The starting design is a 75-residue minibinder that lays two helices against its target, the exodeoxyribonuclease 7 small subunit from Lentisphaerota. Every structure and binding outcome here comes from computation, not experiment.

Target sequence: MPIDPEYLKSLEQCRFEECLNKLDAIVREMESGNVPLEDMIHKFEEGSAIASICHKKLNSLKQKIEMLQPGREAAAGPVEPGSN

Starting design: EKEKEKILKELAAEFRKLISIARAKFQKVLDTEEEADEDDEEDSEEAIAKKVEELEKEFPRMLEKIHEKAFRLLR

The two are predicted to dock like this:
Amino acid sequence: MPIDPEYLKSLEQCRFEECLNKLDAIVREMESGNVPLEDMIHKFEEGSAIASICHKKLNSLKQKIEMLQPGREAAAGPVEPGSN
Amino acid sequence: EKEKEKILKELAAEFRKLISIARAKFQKVLDTEEEADEDDEEDSEEAIAKKVEELEKEFPRMLEKIHEKAFRLLR
């Protein structure tokens, strides 16, 4: 595992904006030129994992919006706020 | 070694572009939501849904582009 799993778990609980900010921080470090090559590879891998989490958050938001449609049982399953 | 460092910096630049685009598009979602939350319109929910859907589709495409570049250059 190239990335700290505790960190990834915390990211899954963040808002989308916070997740993007964390990715931005990694990019800033990679651009700074103060990072050894091996650490840059790890930073890239971390960034990829964070970006994947960002997408998951967007998908979740999209699904919540889809819950406004008739037949939300098919779209959202049992995870609905109003049971309708 | 020097090549890998350059490649990783280029990959960082690609991530910066992804962040920039995602941030701007998500800000438009937030702006739409704020304008609508003043007891406004049901049509605002549809506008929000469209923006979120567009970003949700575009984001993985940008990420895939970055991964393809990485595979080509760091293999």

On the binder's first helix, L8, L11, A12, F15, I19, A22 and F26 follow a largely hydrophobic strip that includes target M40, F44, M30, V27, L23, L20 and F16. Alongside, binder R16 and R23 form salt bridges with target E31 and D24, respectively. On the second helix, binder V52, L55, F59, L63, I66 and A70 track from target I65 past L58 and A51 to F44, while binder E56 and H67 add polar contacts.

Each variant makes substitutions in the working design, the best binder so far. Below, residues belong to the binder unless marked as the target's.

The binder with L55->A and E56->Q is predicted to bind less avidly than the starting design. On the second helix, A55 still meets target L58, with less hydrophobic surface to offer. E56 hydrogen-bonds to target H55 and N59 and forms a salt bridge with target K62; Q56 hydrogen-bonds to target N59 and K62 but leaves the histidine. Farther off, R23 loses its salt bridge. Either substitution could be responsible, and neither is kept.

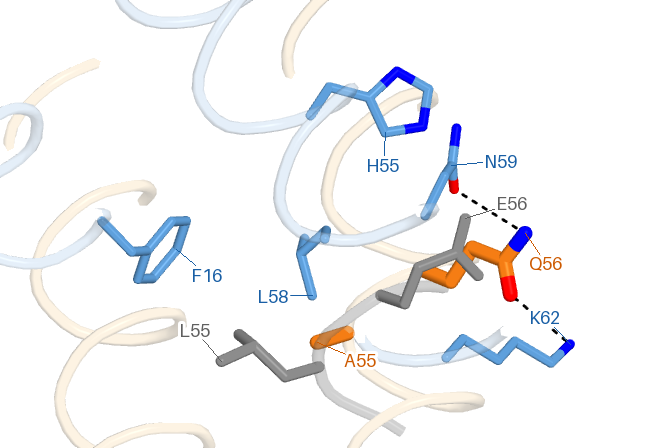
L55->A and E56->Q near target H55, L58, N59 and K62, with old side chains gray, new ones orange and target residues blue. Throughout, dashed lines are the polar contacts of just the one model drawn; some don't hold up in repeat predictions, and the text doesn't count them.

For L30->I with E45->G, predicted affinity is about flat. On the first helix, isoleucine only grazes target E17, as leucine does. On the second, E45 has no stable partner, and glycine merely comes near target I65 and Q69. Little is made or broken at these peripheral sites, and the working design stands.

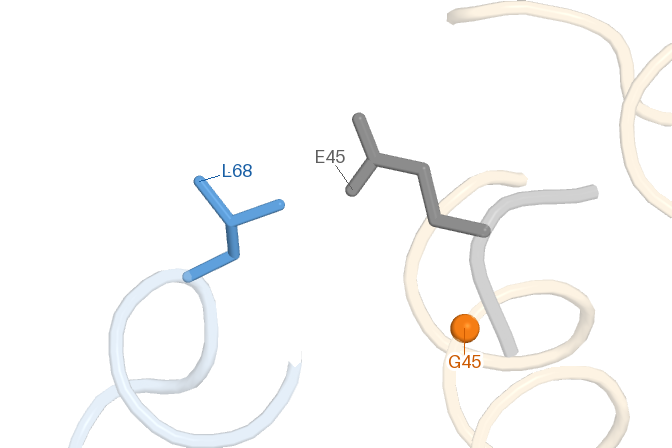
E45->G beside target L68.

With F59->W and P60->G in place, binding is expected to stay roughly level with the working design. F59 lies against target A51, C54, H55 and L58. The larger indole also reaches target F16, L20 and L23 and donates a hydrogen bond to the backbone of target A51. However, G60 gives up most of proline's contact with target H55, and E56 loses its hydrogen bond to target N59. Gains and losses may cancel; the pair is not kept.

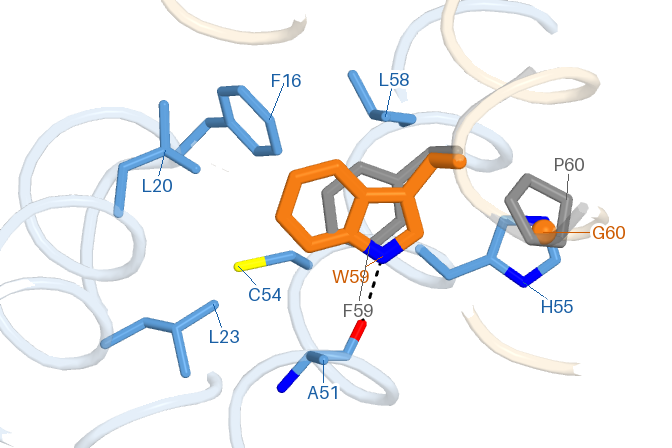
F59->W and P60->G among target F16, L20, L23, A51, C54, H55 and L58.

In the modelled complex, the A12->D, F26->Y variant binds far less favorably than the working design and is dropped. Beforehand, A12 rests against target M30, and F26 against target F16 and E17. The variant cannot be placed reliably, so its contacts are unknown. A larger, charged side chain beside the methionine is a plausible cost, though the tyrosine hydroxyl may also matter.

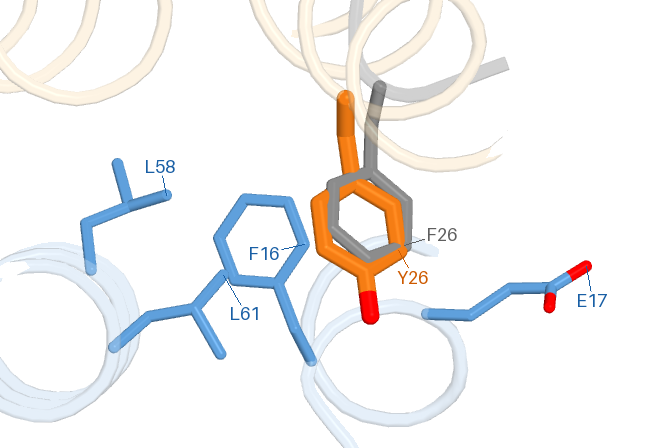
F26->Y with target F16, E17, L58 and L61.

The binder with V52->A and H67->L is predicted to bind about as avidly as the working design. Valine sits among target L61, K62 and I65, whereas alanine only brushes the isoleucine. L67 exchanges histidine's hydrogen bond to target S48 for hydrophobic contact with target F44. The second helix seems to tolerate this trade, but it is not adopted.

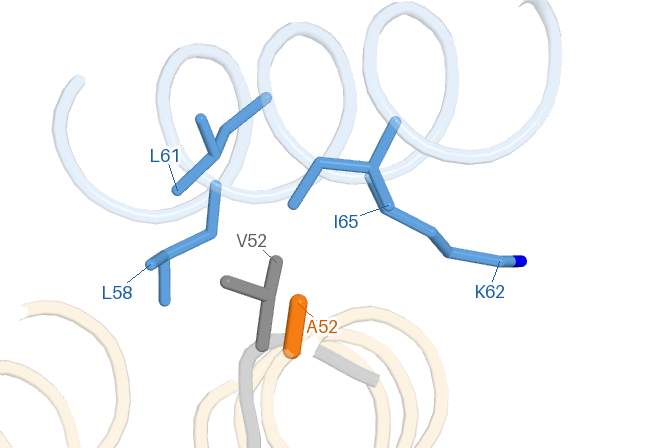
V52->A facing target L58, L61, K62 and I65.

For A49->G with E56->W, computed affinity is essentially unchanged, and so is the working design. Position 49 skims target I65 either way. W56 loses the salt bridge to target K62 and the bonds to target H55, but lies along target L58, N59 and K62 and hydrogen-bonds to the asparagine. A broad ring can apparently stand in for the charge here.

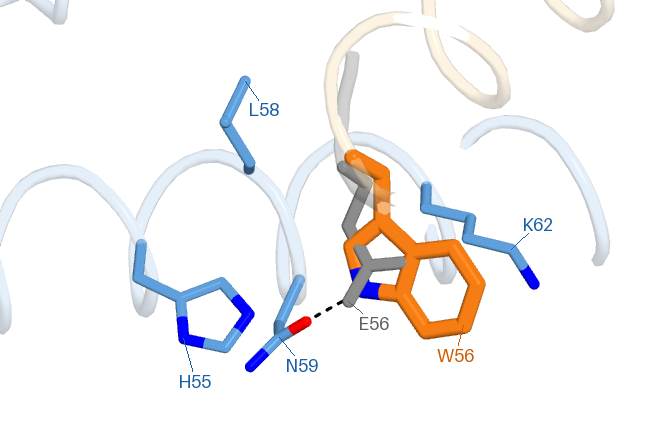
E56->W with target H55, L58, N59 and K62.

Once E1->D and F26->R are introduced, binding is expected to remain about level. At the N-terminus, D1 makes fuller contact with target L37 than glutamate does. R26 stays against target F16, perhaps through its aliphatic stem, but loses contact with target E17 despite their opposite charges. Neither is carried forward.

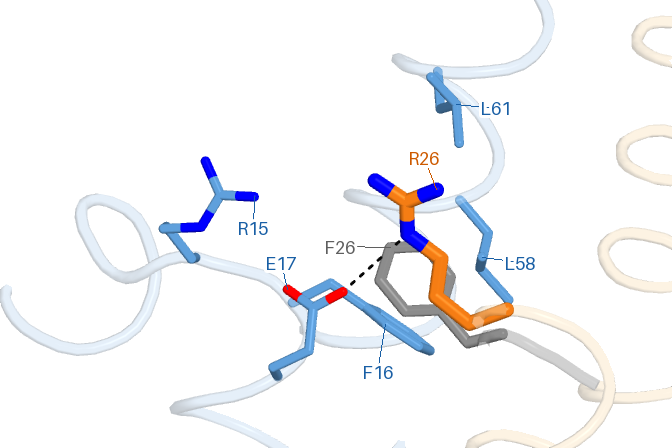
F26->R near target R15, F16, E17, L58 and L61.

Modelled with the target, the L18->E, L63->H variant binds far less favorably than the working design. L18 on the first helix lies just within reach of target L23, and L63 on the second covers target A51. No dependable arrangement emerges for the variant, which is discarded. Polar replacements for these leucines may disturb the interface or the binder's own fold.

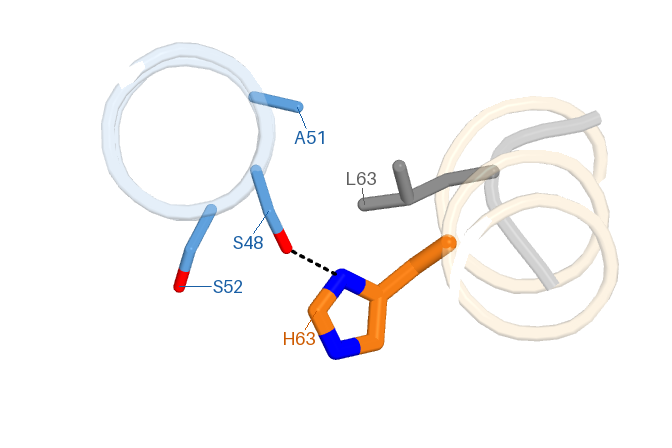
L63->H beside target S48, A51 and S52.

The binder with R16->H and R23->P is predicted to bind much less avidly than the working design. H16 reduces the salt bridge with target E31 to a hydrogen bond. P23 loses arginine's links to target N21 and D24 and only grazes target L20. Proline also lacks the backbone NH that a helix needs, so lost charge pairing and a distorted first helix could both contribute. The pair is rejected.

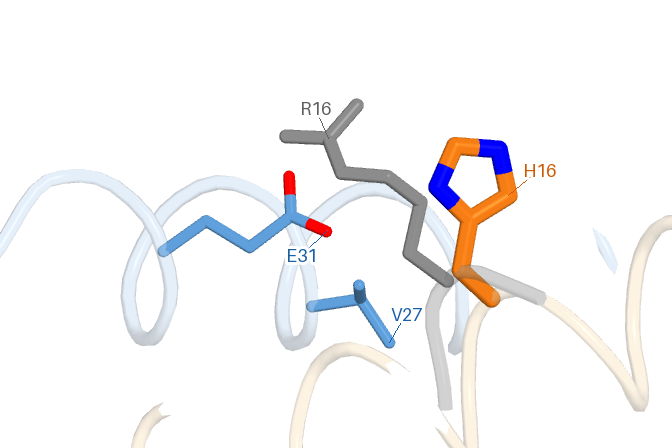
R16->H with target V27 and E31.

For K28->G with E45->M, predicted affinity is about flat. Position 28 has no lasting target contact in either form. M45 reaches toward target I65, L68 and Q69, unlike glutamate, but meets them only lightly. Elsewhere, R16 comes near the like charge of target R28. The working design stays.

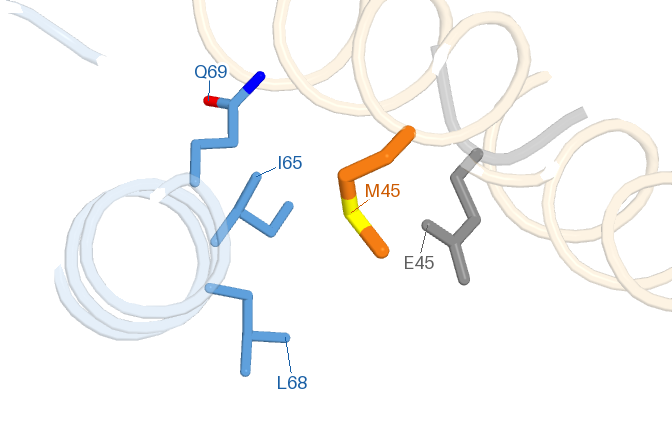
E45->M near target I65, L68 and Q69.

With A12->K and R16->H, binding is expected to fall far below the working design. K12 keeps alanine's contact with target M30, hydrogen-bonds to its backbone and extends to target E31 and M40. H16 again replaces the salt bridge with a hydrogen bond, and K4 leaves target L37. Both variants with H16 fare badly, which suggests the arginine matters, though neither isolates it. This pair is also dropped.

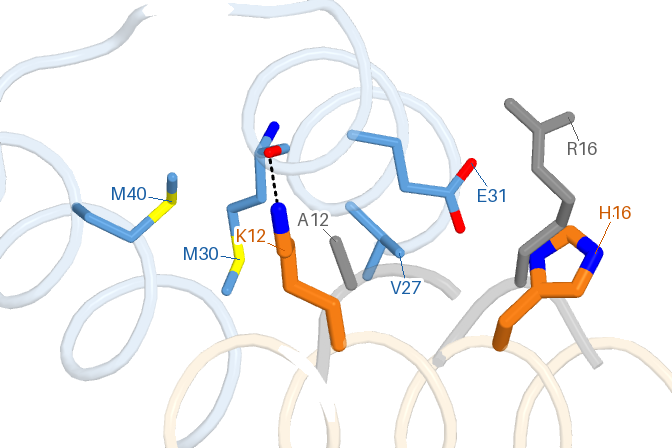
A12->K and R16->H facing target V27, M30, E31 and M40.

In the modelled complex, the E45->M, P60->G variant binds more favorably than the working design. Where glutamate has no steady partner, M45 settles against target L68, a sensible hydrophobic match. G60 retains only a trace of proline's contact with target H55. Each substitution has appeared in a level variant with another partner, so the gain may depend on the combination; removing a helical proline might help the methionine seat. Both enter the working design.

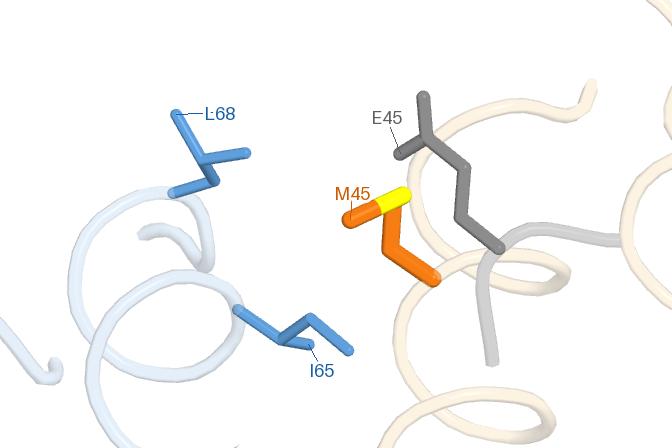
E45->M with target I65 and L68.

The binder with E5->M and E34->A is predicted to bind more avidly than this new working design. Near the start of the first helix, E5 hardly meets target L37, while M5 lies against target L37 and M40. A flexible nonpolar chain suits that patch better than a carboxylate. Position 34 has no stable target contact before or after, so the visible change is at position 5, although an indirect effect of helix-favoring alanine cannot be excluded. Both are kept.

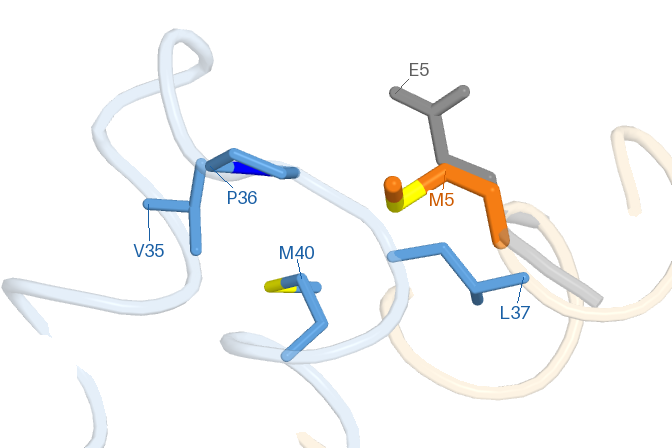
E5->M beside target V35, P36, L37 and M40.

For R23->I with L55->M, predicted affinity is down. I23 forfeits the hydrogen bond to target N21 and the salt bridge to target D24, leaving a glancing contact with target L20. M55 keeps leucine's contact with target L58 and adds target F16. The lost polar pairing is a likely cause, consistent with the earlier proline variant, but it is not tested alone. Neither is kept.

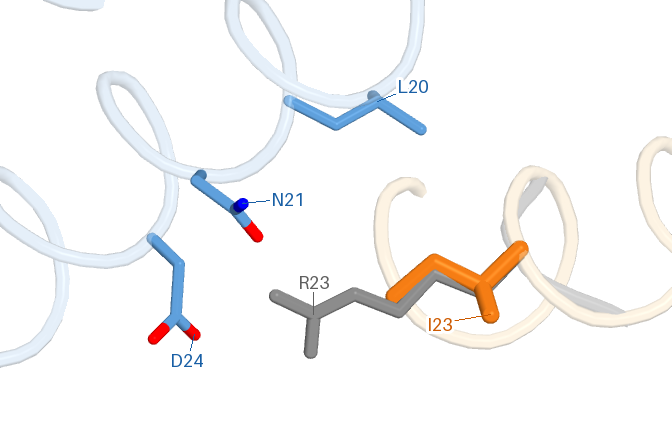
R23->I near target L20, N21 and D24.

Once A12->L and H67->S are made, binding is expected to decrease, and the working design stands. L12 touches target V27 and E31 as well as M30, but R16 loses contact with target V27 and L8 with target I41. The short S67 no longer bonds to target S48. Since an earlier variant loses that bond and stays level, crowding at position 12 is a reasonable suspect, though serine also lacks that variant's contact with target F44.

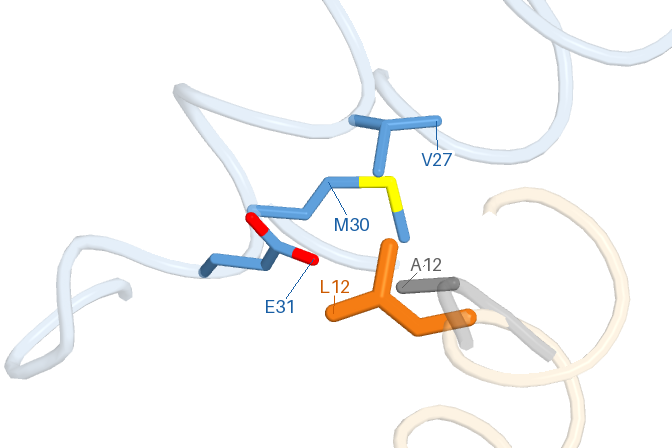
A12->L facing target V27, M30 and E31.

Modelled with the target, the E53->K, R75->Q variant binds more favorably than the working design. E53 on the second helix rests on target K62 but sits close to the negative charge of target E66. K53 keeps the contact and removes the like-charge pairing, while E56 regains close contact with target K62. Terminal position 75 has no steady partner either way. Relief of repulsion is a plausible explanation, though the two substitutions are not separated. Both are carried forward.

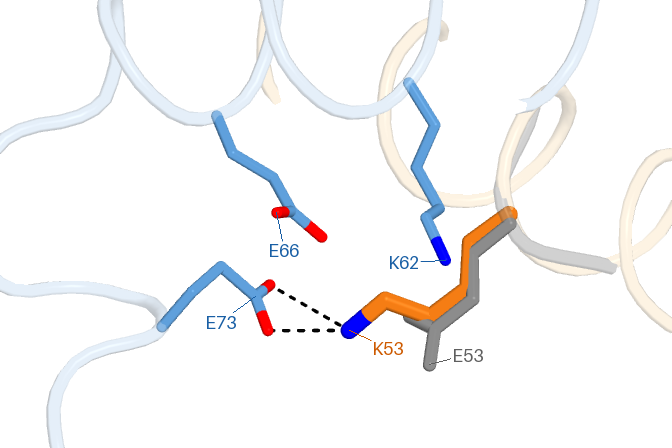
E53->K with target K62, E66 and E73.

The binder with F26->N and F59->M is predicted to bind less avidly than the working design. N26 stays against target F16 and hydrogen-bonds to target E17. M59 preserves contact with target C54, H55 and L58 and adds target F16. These contacts do not explain the decline; losing broad aromatic surface might. Both phenylalanines stay.

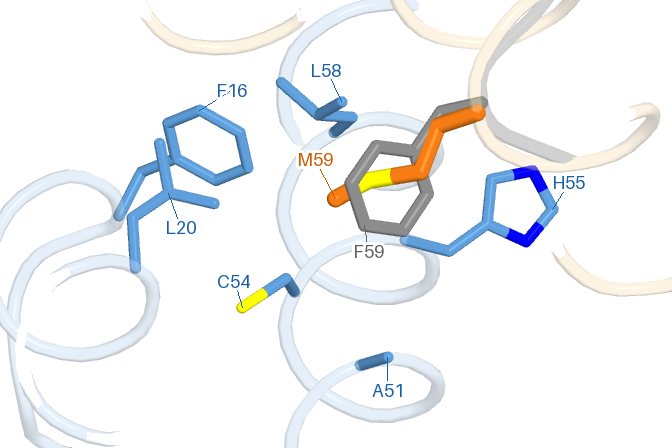
F59->M among target F16, L20, A51, C54, H55 and L58.

For L30->Q with E46->Q, computed affinity is about flat. Q30 turns leucine's faint contact with target E17 into a hydrogen bond. On the second helix, Q46 gives up a salt bridge with target R72 and only skims target Q69. The polar gain may offset the polar loss, and the pair is not adopted.

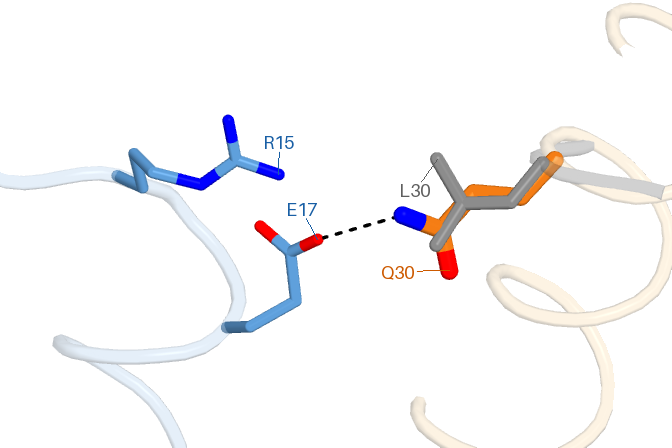
L30->Q beside target R15 and E17.

With L8->I and K9->L, binding is expected to stay roughly level with the working design. The beta-branched I8 holds on to target M40 and I41 but loses target F44. L9 leans on target M40, which lysine scarcely reaches. Hydrophobic contact seems redistributed rather than increased, and neither substitution is kept.

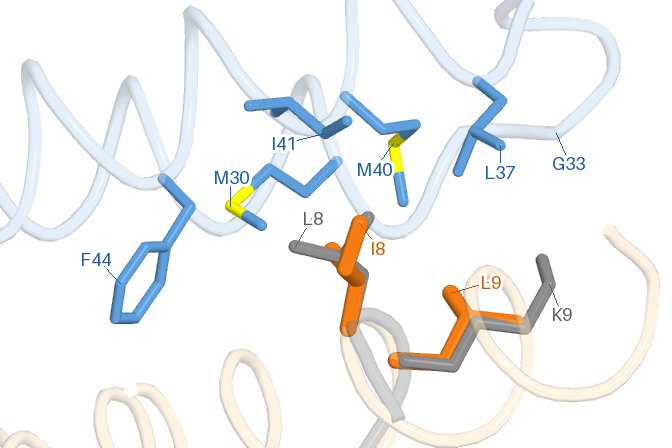
L8->I and K9->L near target M30, L37, M40, I41 and F44.

The best design overall carries E5->M, E34->A, E45->M, E53->K, P60->G and R75->Q. It is predicted to bind far better than the starting design, and its interface is modelled with confidence.

Final design: EKEKMKILKELAAEFRKLISIARAKFQKVLDTEAEADEDDEEDSMEAIAKKVKELEKEFGRMLEKIHEKAFRLLQ

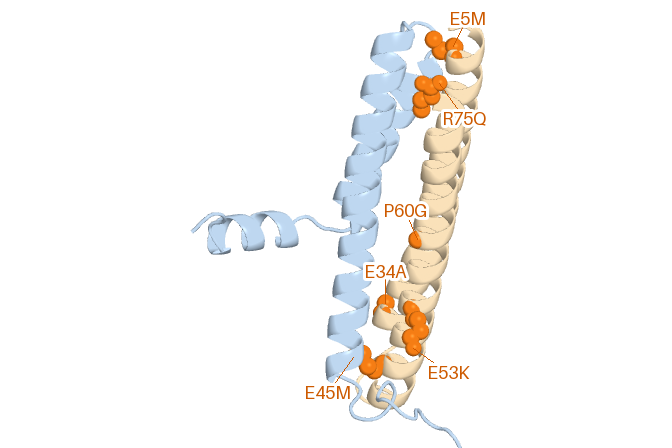
The whole final complex, with the target pale blue, the binder pale orange and side chains that differ from the start as orange spheres.

For this target, the predictions favor a long hydrophobic face spread over two helices. Binder L8, L11, F15, I66 and A70 gather around target F44; I19 and A22 cover target L20; F26 meets target F16; and V52, L55, F59 and L63 follow the target helix from I65 to A51. Methionines at binder positions 5 and 45 extend this face to target L37 and M40 at one end and target L68 at the other. Along the edges, the predictions favor arginines at 16 and 23 opposite target D24 and E31, and lysine over glutamate at 53, near target E66. Position 56 appears to accept glutamate or tryptophan, 59 either phenylalanine or tryptophan, and glycine at 60 is favored in company with M45.

Because substitutions come in pairs, advice on any single position is an inference. Within that limit, the predictions argue against anything larger than alanine at 12, replacing the arginines at 16 and 23, proline in the middle of the first helix, polar residues at 18 and 63 together, and removing the aromatic rings at both 26 and 59. Added contacts alone are a poor guide: the favored designs extend the ends of the interface and ease charge repulsion while preserving its central side chains.